Researcher: The target is ubiquitin related modifier 1 family protein from Ruminiclostridium papyrosolvens: MVNVEVSKAICDIGTRQIENSNITISEMLNLLSQESEVFRRNVFTEENEISSHILIFVNSSDYRAKGGADYVLNDNDDIKILALLGGG

The starting binder is a nanobody, numbered sequentially: QVQLQESGGGLVQAGGSLRLSCAASGSTDGIRSYGWYRQAPGKQRELVAVILDSVIMYADSVKGRFTISRDNAKNTVYLQMDSLRPEDTAVYYCNANTSPPNGVKYWGQGTQVTVSS

Folding the sequences together gives this model.
Amino acid sequence: MVNVEVSKAICDIGTRQIENSNITISEMLNLLSQESEVFRRNVFTEENEISSHILIFVNSSDYRAKGGADYVLNDNDDIKILALLGGG
Amino acid sequence: QVQLQESGGGLVQAGGSLRLSCAASGSTDGIRSYGWYRQAPGKQRELVAVILDSVIMYADSVKGRFTISRDNAKNTVYLQMDSLRPEDTAVYYCNANTSPPNGVKYWGQGTQVTVSS
């Protein structure tokens, strides 16, 4: 079981539980985008790339240190998806 | 064209169980995922569960109580709902999607679930 927490700064998803966690971070983000168009707009650019304003942590480590969007989720992973606070 | 028909809703006492079914018909070959959503009176529609191949995602509010599954031979998706609570009262909608994020979304007509205390 993987726990996924989405910051309220991104959308109102909150927390989700993923079973059979043989998917990548990229596939996880697509599942959340299917649920919420607001999530999709805030997380992905128009070119369908992960926005530079999005932070993703896997067990308190930045996902890029774990191989990036191709990281395959493992049982008991704790995923946190946050947005950088922008100036303005 | 895909058509989704939900069934299995009804009235049940708190602590009880129901099993919802969603039969898919038509051009189903392009469907990548199925899901269940619910909408209570005065609230926005919310996700309950999604199944894509063997990968399953649940809303936190139903964790450990609801189980999504599918029978590919029957083109049918199920939601087993156990330990029902009054706050589970809602219209439950079946959903099917082709490839996200550019996919087509199909919705059923909904089935009412009412949980009395």

How does it sit?

Modeller: Every structure and binding effect here is computed, not measured. CDR2 lies along a target strand, with Ile56 and Tyr58 making backbone-to-backbone hydrogen bonds to target Glu19 and Gln17. Between them, Met57 nestles among target Arg16, Ile18, Leu31 and Leu32. On the target's helix, Gln34 meets binder Ser33, Asn97 and Lys105.

Researcher: What does S33I in CDR1 do?

Modeller: It ranks far worse. Serine hydrogen-bonds to target Gln34, which isoleucine's side chain cannot do. That loss may matter, but the mutant has no reliable placement to inspect.

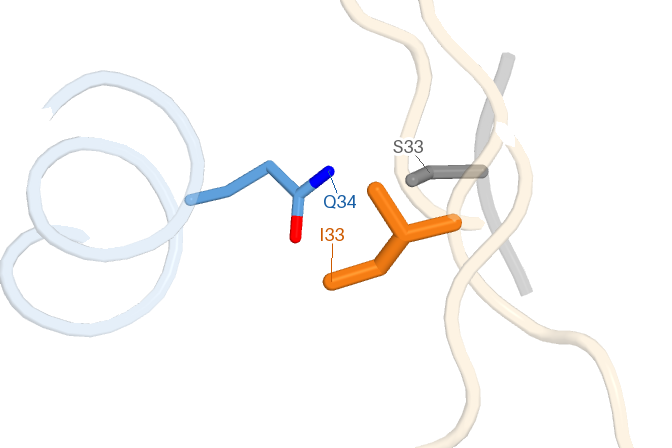
S33I beside target Gln34, with the old side chain gray, the new one orange and target residues blue. Only one of the repeated predictions is pictured each time, with dashes for its possible hydrogen bonds; the description keeps to bonds found in a majority of the models.

Researcher: And P100V in CDR3?

Modeller: Predicted binding is much stronger, making this the running best. Proline had no stable contact, whereas valine rests against target Asn30 and Gln34. Neighbouring Pro101 also gains contact with target Asn30, Ser33 and Gln34. Removing one of two consecutive prolines may let the loop settle onto the helix.

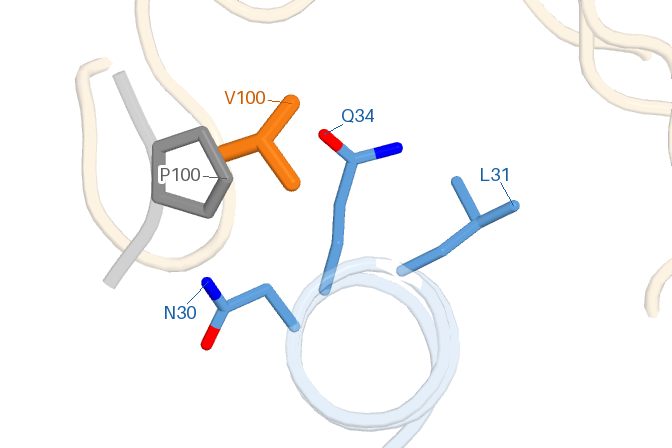
P100V with target Asn30, Leu31 and Gln34.

Researcher: What about V50W+M57L+S99D?

Modeller: It is expected to reduce affinity sharply. Val50 and Ser99 only grazed the target's helix, while Met57 sat among largely hydrophobic side chains. Tryptophan's bulk, leucine's branching or aspartate's charge could each interfere, but the pose is too uncertain to tell.

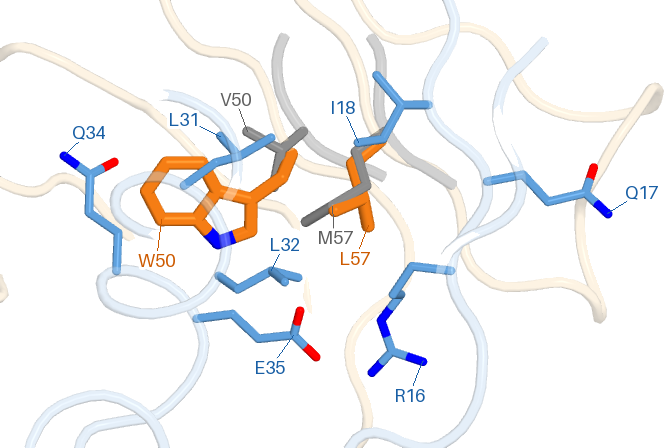
M57L and V50W with target Arg16, Ile18, Leu31, Leu32 and Gln34.

Researcher: How does V55Y+N102A+K105R fare?

Modeller: It ranks far worse. Val55 lay against target Ile23, while Asn102 and Lys105 hydrogen-bonded to target Arg40 and the Gln34 backbone. Alanine cannot keep a side-chain hydrogen bond, and tyrosine may be too large, though no dependable pose supports either explanation.

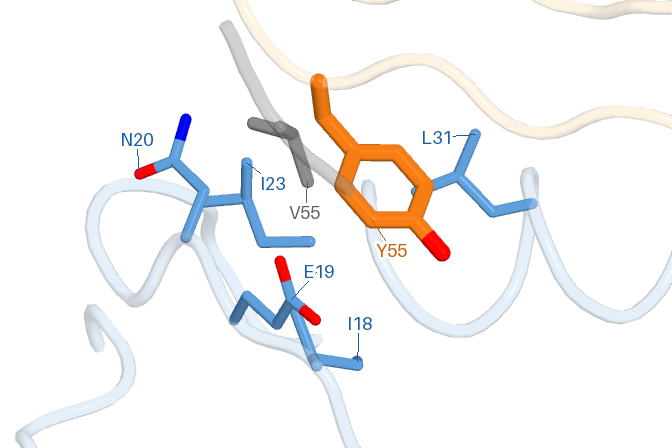
V55Y with target Ile18, Glu19, Asn20, Ile23 and Leu31.

Researcher: And S99G+P101L+K105Y, all in CDR3?

Modeller: Predicted binding is much weaker. Pro101 and Lys105 both touched the target's helix, and where their replacements sit is unclear. Adding glycine while removing proline could make the loop too flexible.

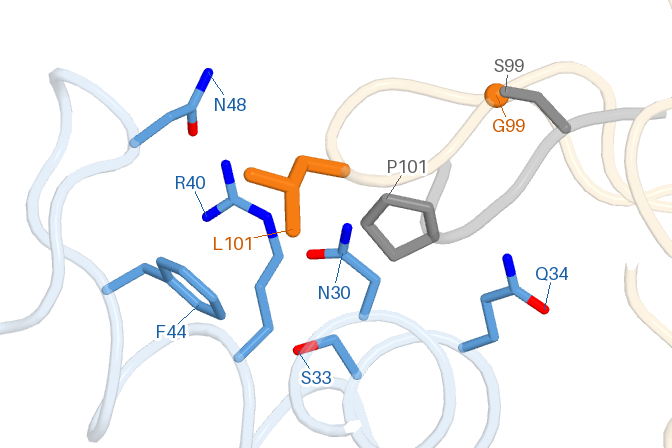
P101L and S99G with target Asn30, Ser33, Gln34 and Arg40.

Researcher: What happens with L52F in CDR2?

Modeller: It ranks about the same and is not kept. Phenylalanine leans on target Leu31, which leucine only brushed, and binder Val100 reaches that residue too. The extra hydrophobic contact brings no evident benefit.

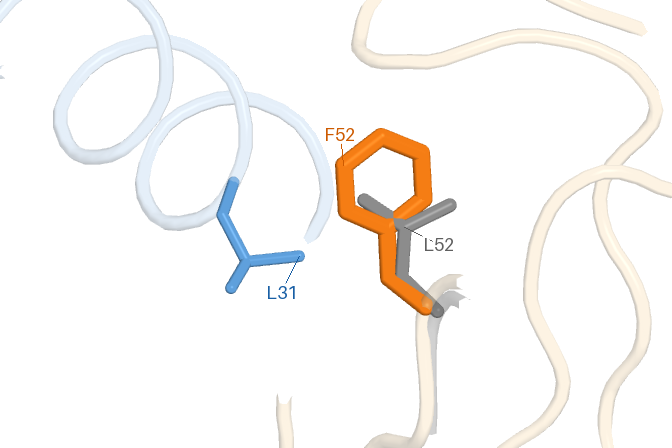
L52F beside target Leu31.

Researcher: And I56F+Y58E+S99R?

Modeller: This is predicted to diminish binding greatly. Ile56 and Tyr58 paired with the target strand, and the mutant cannot be placed reliably. Glutamate might be repelled by target Glu19, where tyrosine rested, but the other changes could also be responsible.

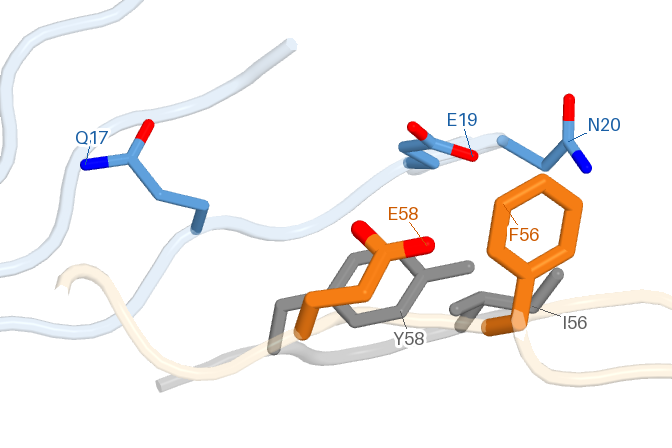
I56F and Y58E, laid onto the earlier design's pose, with target Gln17, Glu19 and Asn20.

Researcher: How about S33H+Y58F+S99D?

Modeller: It ranks far worse. His33 still hydrogen-bonds to target Gln34, and Phe58 keeps the backbone bond to target Gln17 but leaves Glu19. Asp99 makes no lasting contact, and Pro101 loses target Asn30 and Ser33. Looser packing at both strand and helix may explain it.

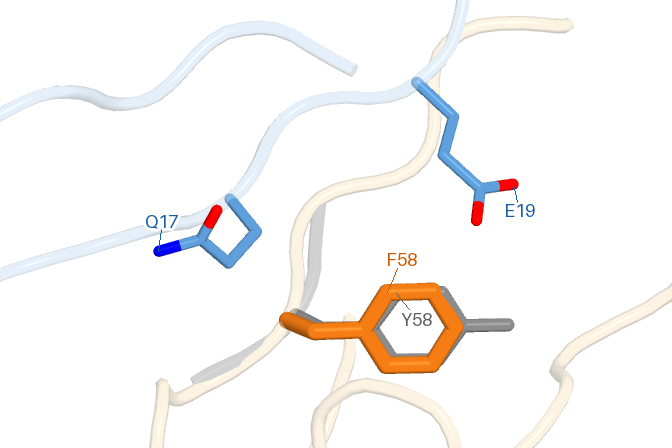
Y58F with target Gln17 and Glu19.

Researcher: What of V50I+S99F+N102A?

Modeller: Expected affinity is greatly reduced. Ile50 and Phe99 press against the target's helix, and binder Arg32 gains a salt bridge to target Glu27. However, hydrogen bonds from binder positions 33, 58 and 102 to target Gln34, Gln17 and Arg40 disappear. The added bulk may shift the binder and loosen the strand pairing.

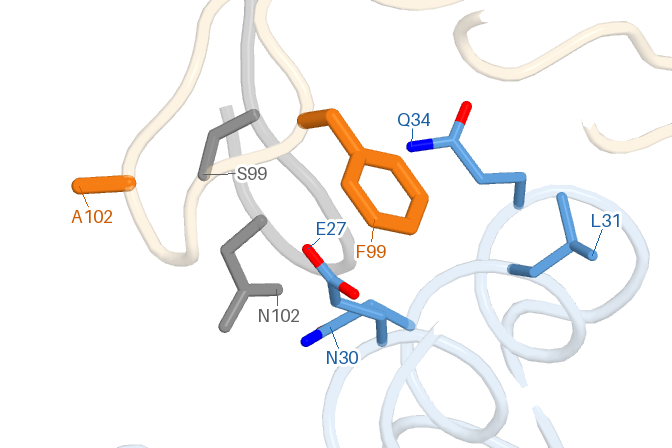
S99F and N102A, with the old binder laid onto the new pose, beside target Glu27, Asn30, Leu31 and Gln34.

Researcher: And S33T?

Modeller: Predicted binding is far weaker. Threonine touches target Gln34 without serine's hydrogen bond. The salt bridge to target Glu27 appears again, but binder Leu47, Met57 and Tyr58 lose contacts with target Arg16, Ile18 and Gln17. Gains along the helix apparently do not repay losses along the strand.

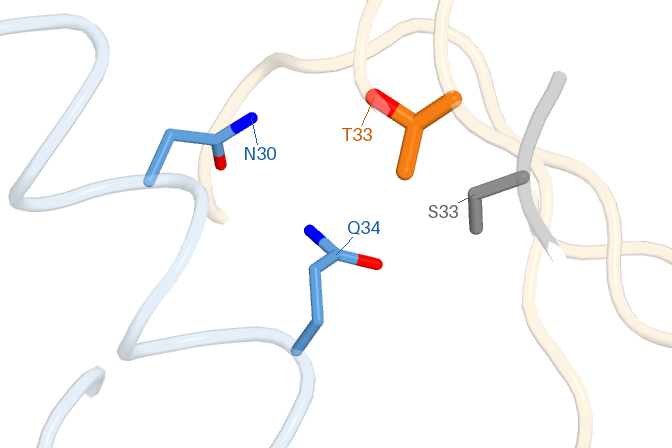
S33T with target Asn30 and Gln34.

Researcher: What about R32K+S33T+N102R?

Modeller: It ranks better and becomes the running best. Here Thr33 both touches and hydrogen-bonds to target Gln34, although Val100 and Pro101 lose that neighbour. Arg102 trades a hydrogen bond for packing against target Arg40, despite their like charges. Lys32, like the arginine it replaces, has no stable contact. Removing Arg32 might discourage the salt-bridged arrangement seen with S33T alone, but no single change can be credited.

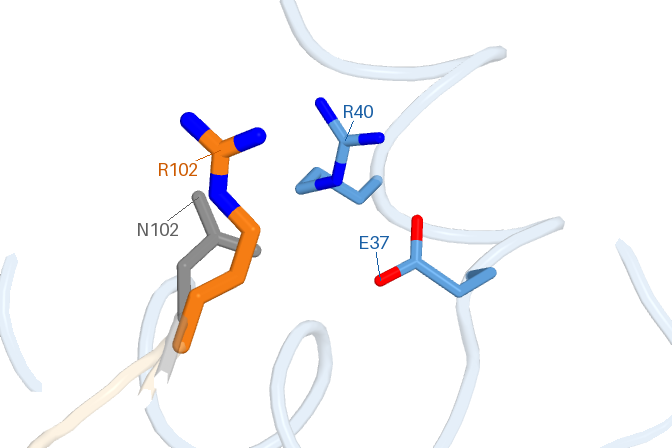
N102R with target Glu37 and Arg40.

Researcher: How does S54G+I56N+V100L compare?

Modeller: It is predicted to diminish binding. The backbone bonds to target Asn20 and Glu19 survive, Asn56 adds a hydrogen bond to target Glu19, and Leu100 reaches target Gln34. These contacts do not explain the decline, though glycine and asparagine may hold CDR2's shape less well.

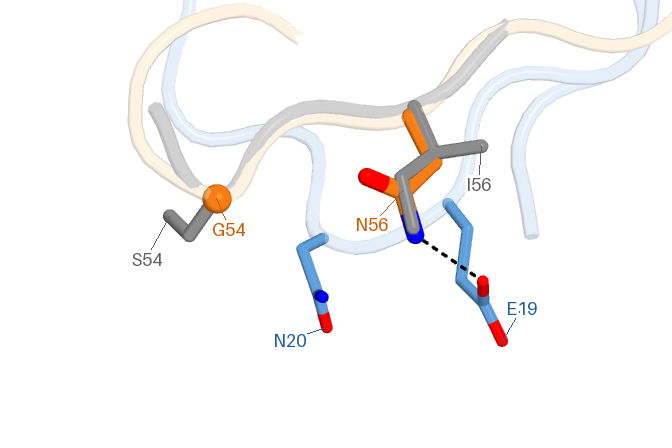
I56N and S54G with target Glu19 and Asn20.

Researcher: And G30S+S54T+S99Q?

Modeller: This mutant is expected to enhance affinity and becomes the running best. Position 30 still has no stable contact, Thr54 keeps the backbone hydrogen bond to target Asn20, and Gln99 skims target Gln34 as serine did. The unchanged contacts offer no explanation; steadier loops are one possibility.

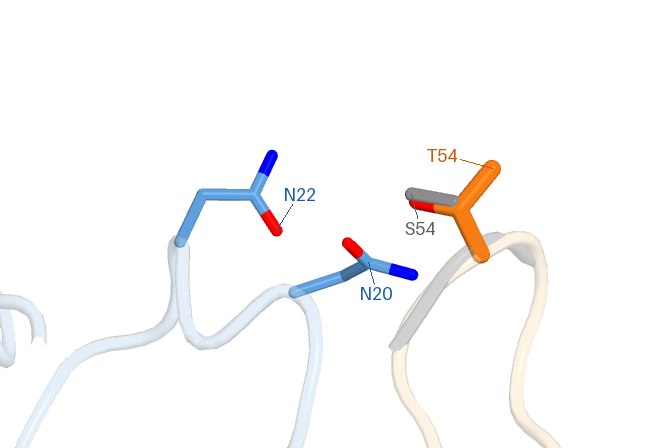
S54T with target Asn20 and Asn22.

Researcher: What does A59V in CDR2 do?

Modeller: Predicted binding is weaker. Alanine brushed target Thr15 and Arg16. Valine sits against that arginine, but framework Leu47 loses its own contact there, suggesting that the larger side chain displaces a useful interaction.

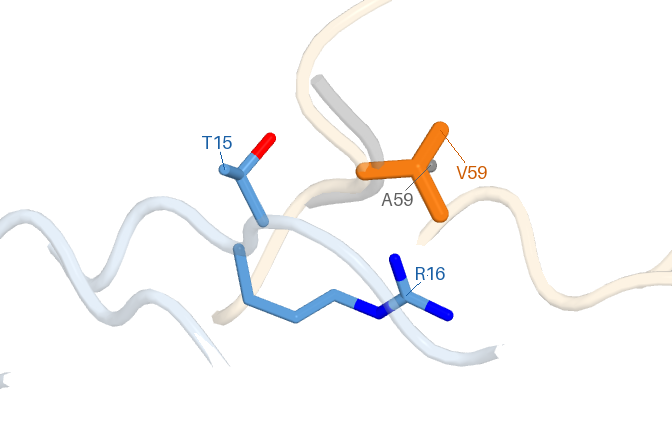
A59V with target Thr15 and Arg16.

Researcher: And V50S+A59I+P101H?

Modeller: It ranks far worse. Ile59 reaches target Arg16, while Ser50 loses a faint contact with target Gln34. His101 keeps target Asn30 but exchanges Ser33 and Gln34 for Arg40, against which binder Arg102 no longer rests. A poorer CDR3 fit may contribute, as may bulk at position 59.

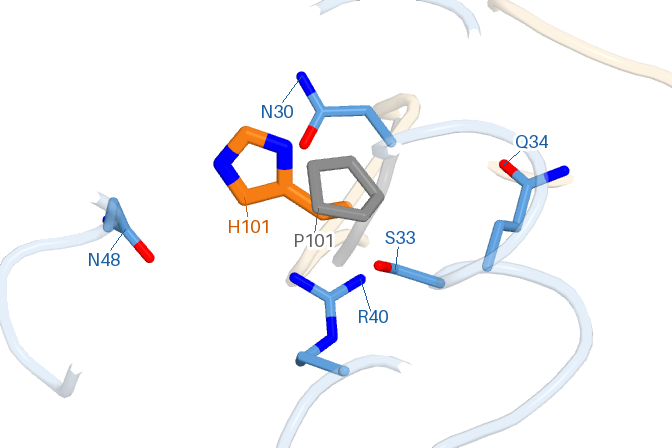
P101H with target Asn30, Ser33, Gln34, Arg40 and Asn48.

Researcher: How about V50I+Y58H+V100I?

Modeller: It is expected to reduce affinity. His58 keeps the backbone bond to target Gln17 and adds a hydrogen bond to target Glu19. Ile50 remains peripheral, and Ile100 meets target Asn30 and Leu31, as valine does in the running best. The contacts leave the decline unexplained.

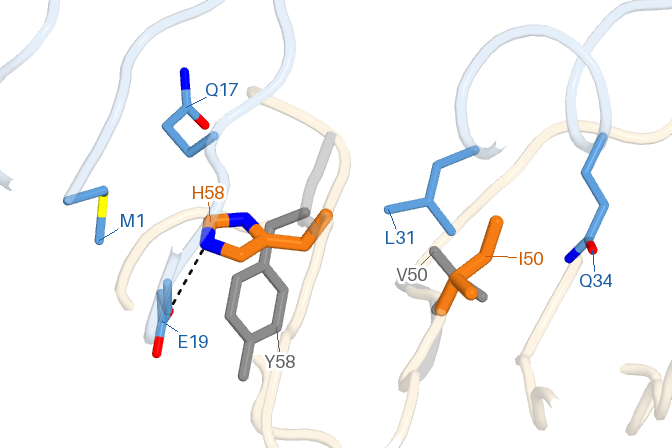
Y58H and V50I with target Gln17, Glu19, Leu31 and Gln34.

Researcher: Which design is best overall?

Modeller: The one carrying G30S+R32K+S33T+S54T+S99Q+P100V+N102R, which ranks far better than the start and has a confidently predicted interface: QVQLQESGGGLVQAGGSLRLSCAASGSTDSIKTYGWYRQAPGKQRELVAVILDTVIMYADSVKGRFTISRDNAKNTVYLQMDSLRPEDTAVYYCNANTQVPRGVKYWGQGTQVTVSS

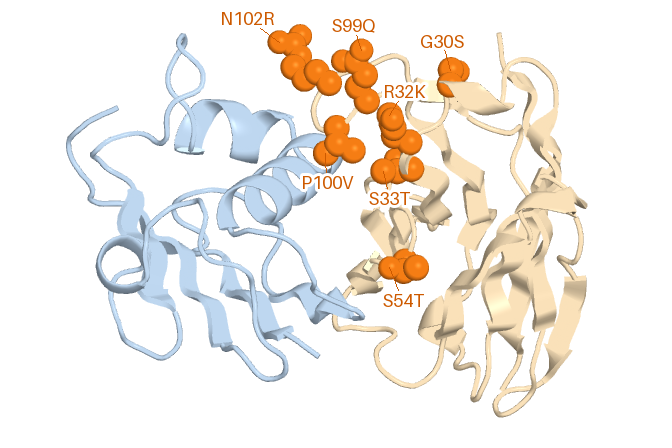
The final complex, with the target pale blue, the binder pale orange and side chains differing from the start as orange spheres.

Researcher: What does this target want from a binder?

Modeller: The predictions favor holding its strand and helix together. At the strand, they favor keeping binder Ile56 and Tyr58 backbone-paired, with flexible, hydrophobic Met57 between them and support from framework Leu47, Asp60 and Lys63.

At the helix, the clearest gain comes from compact, hydrophobic Val100 beside Pro101. A small hydroxyl side chain at binder position 33 is favored when it hydrogen-bonds to target Gln34, which for threonine depends on the accompanying changes. Lys105 bonds to that glutamine's backbone, and Arg102 is tolerated against target Arg40.

The predictions argue against isoleucine at binder position 33 and added bulk at 59. Replacing Val50, Tyr58, Pro101 or Lys105 also looks unfavorable, though only combined changes support that. Above all, they disfavor gaining new contacts at the expense of the strand pairing.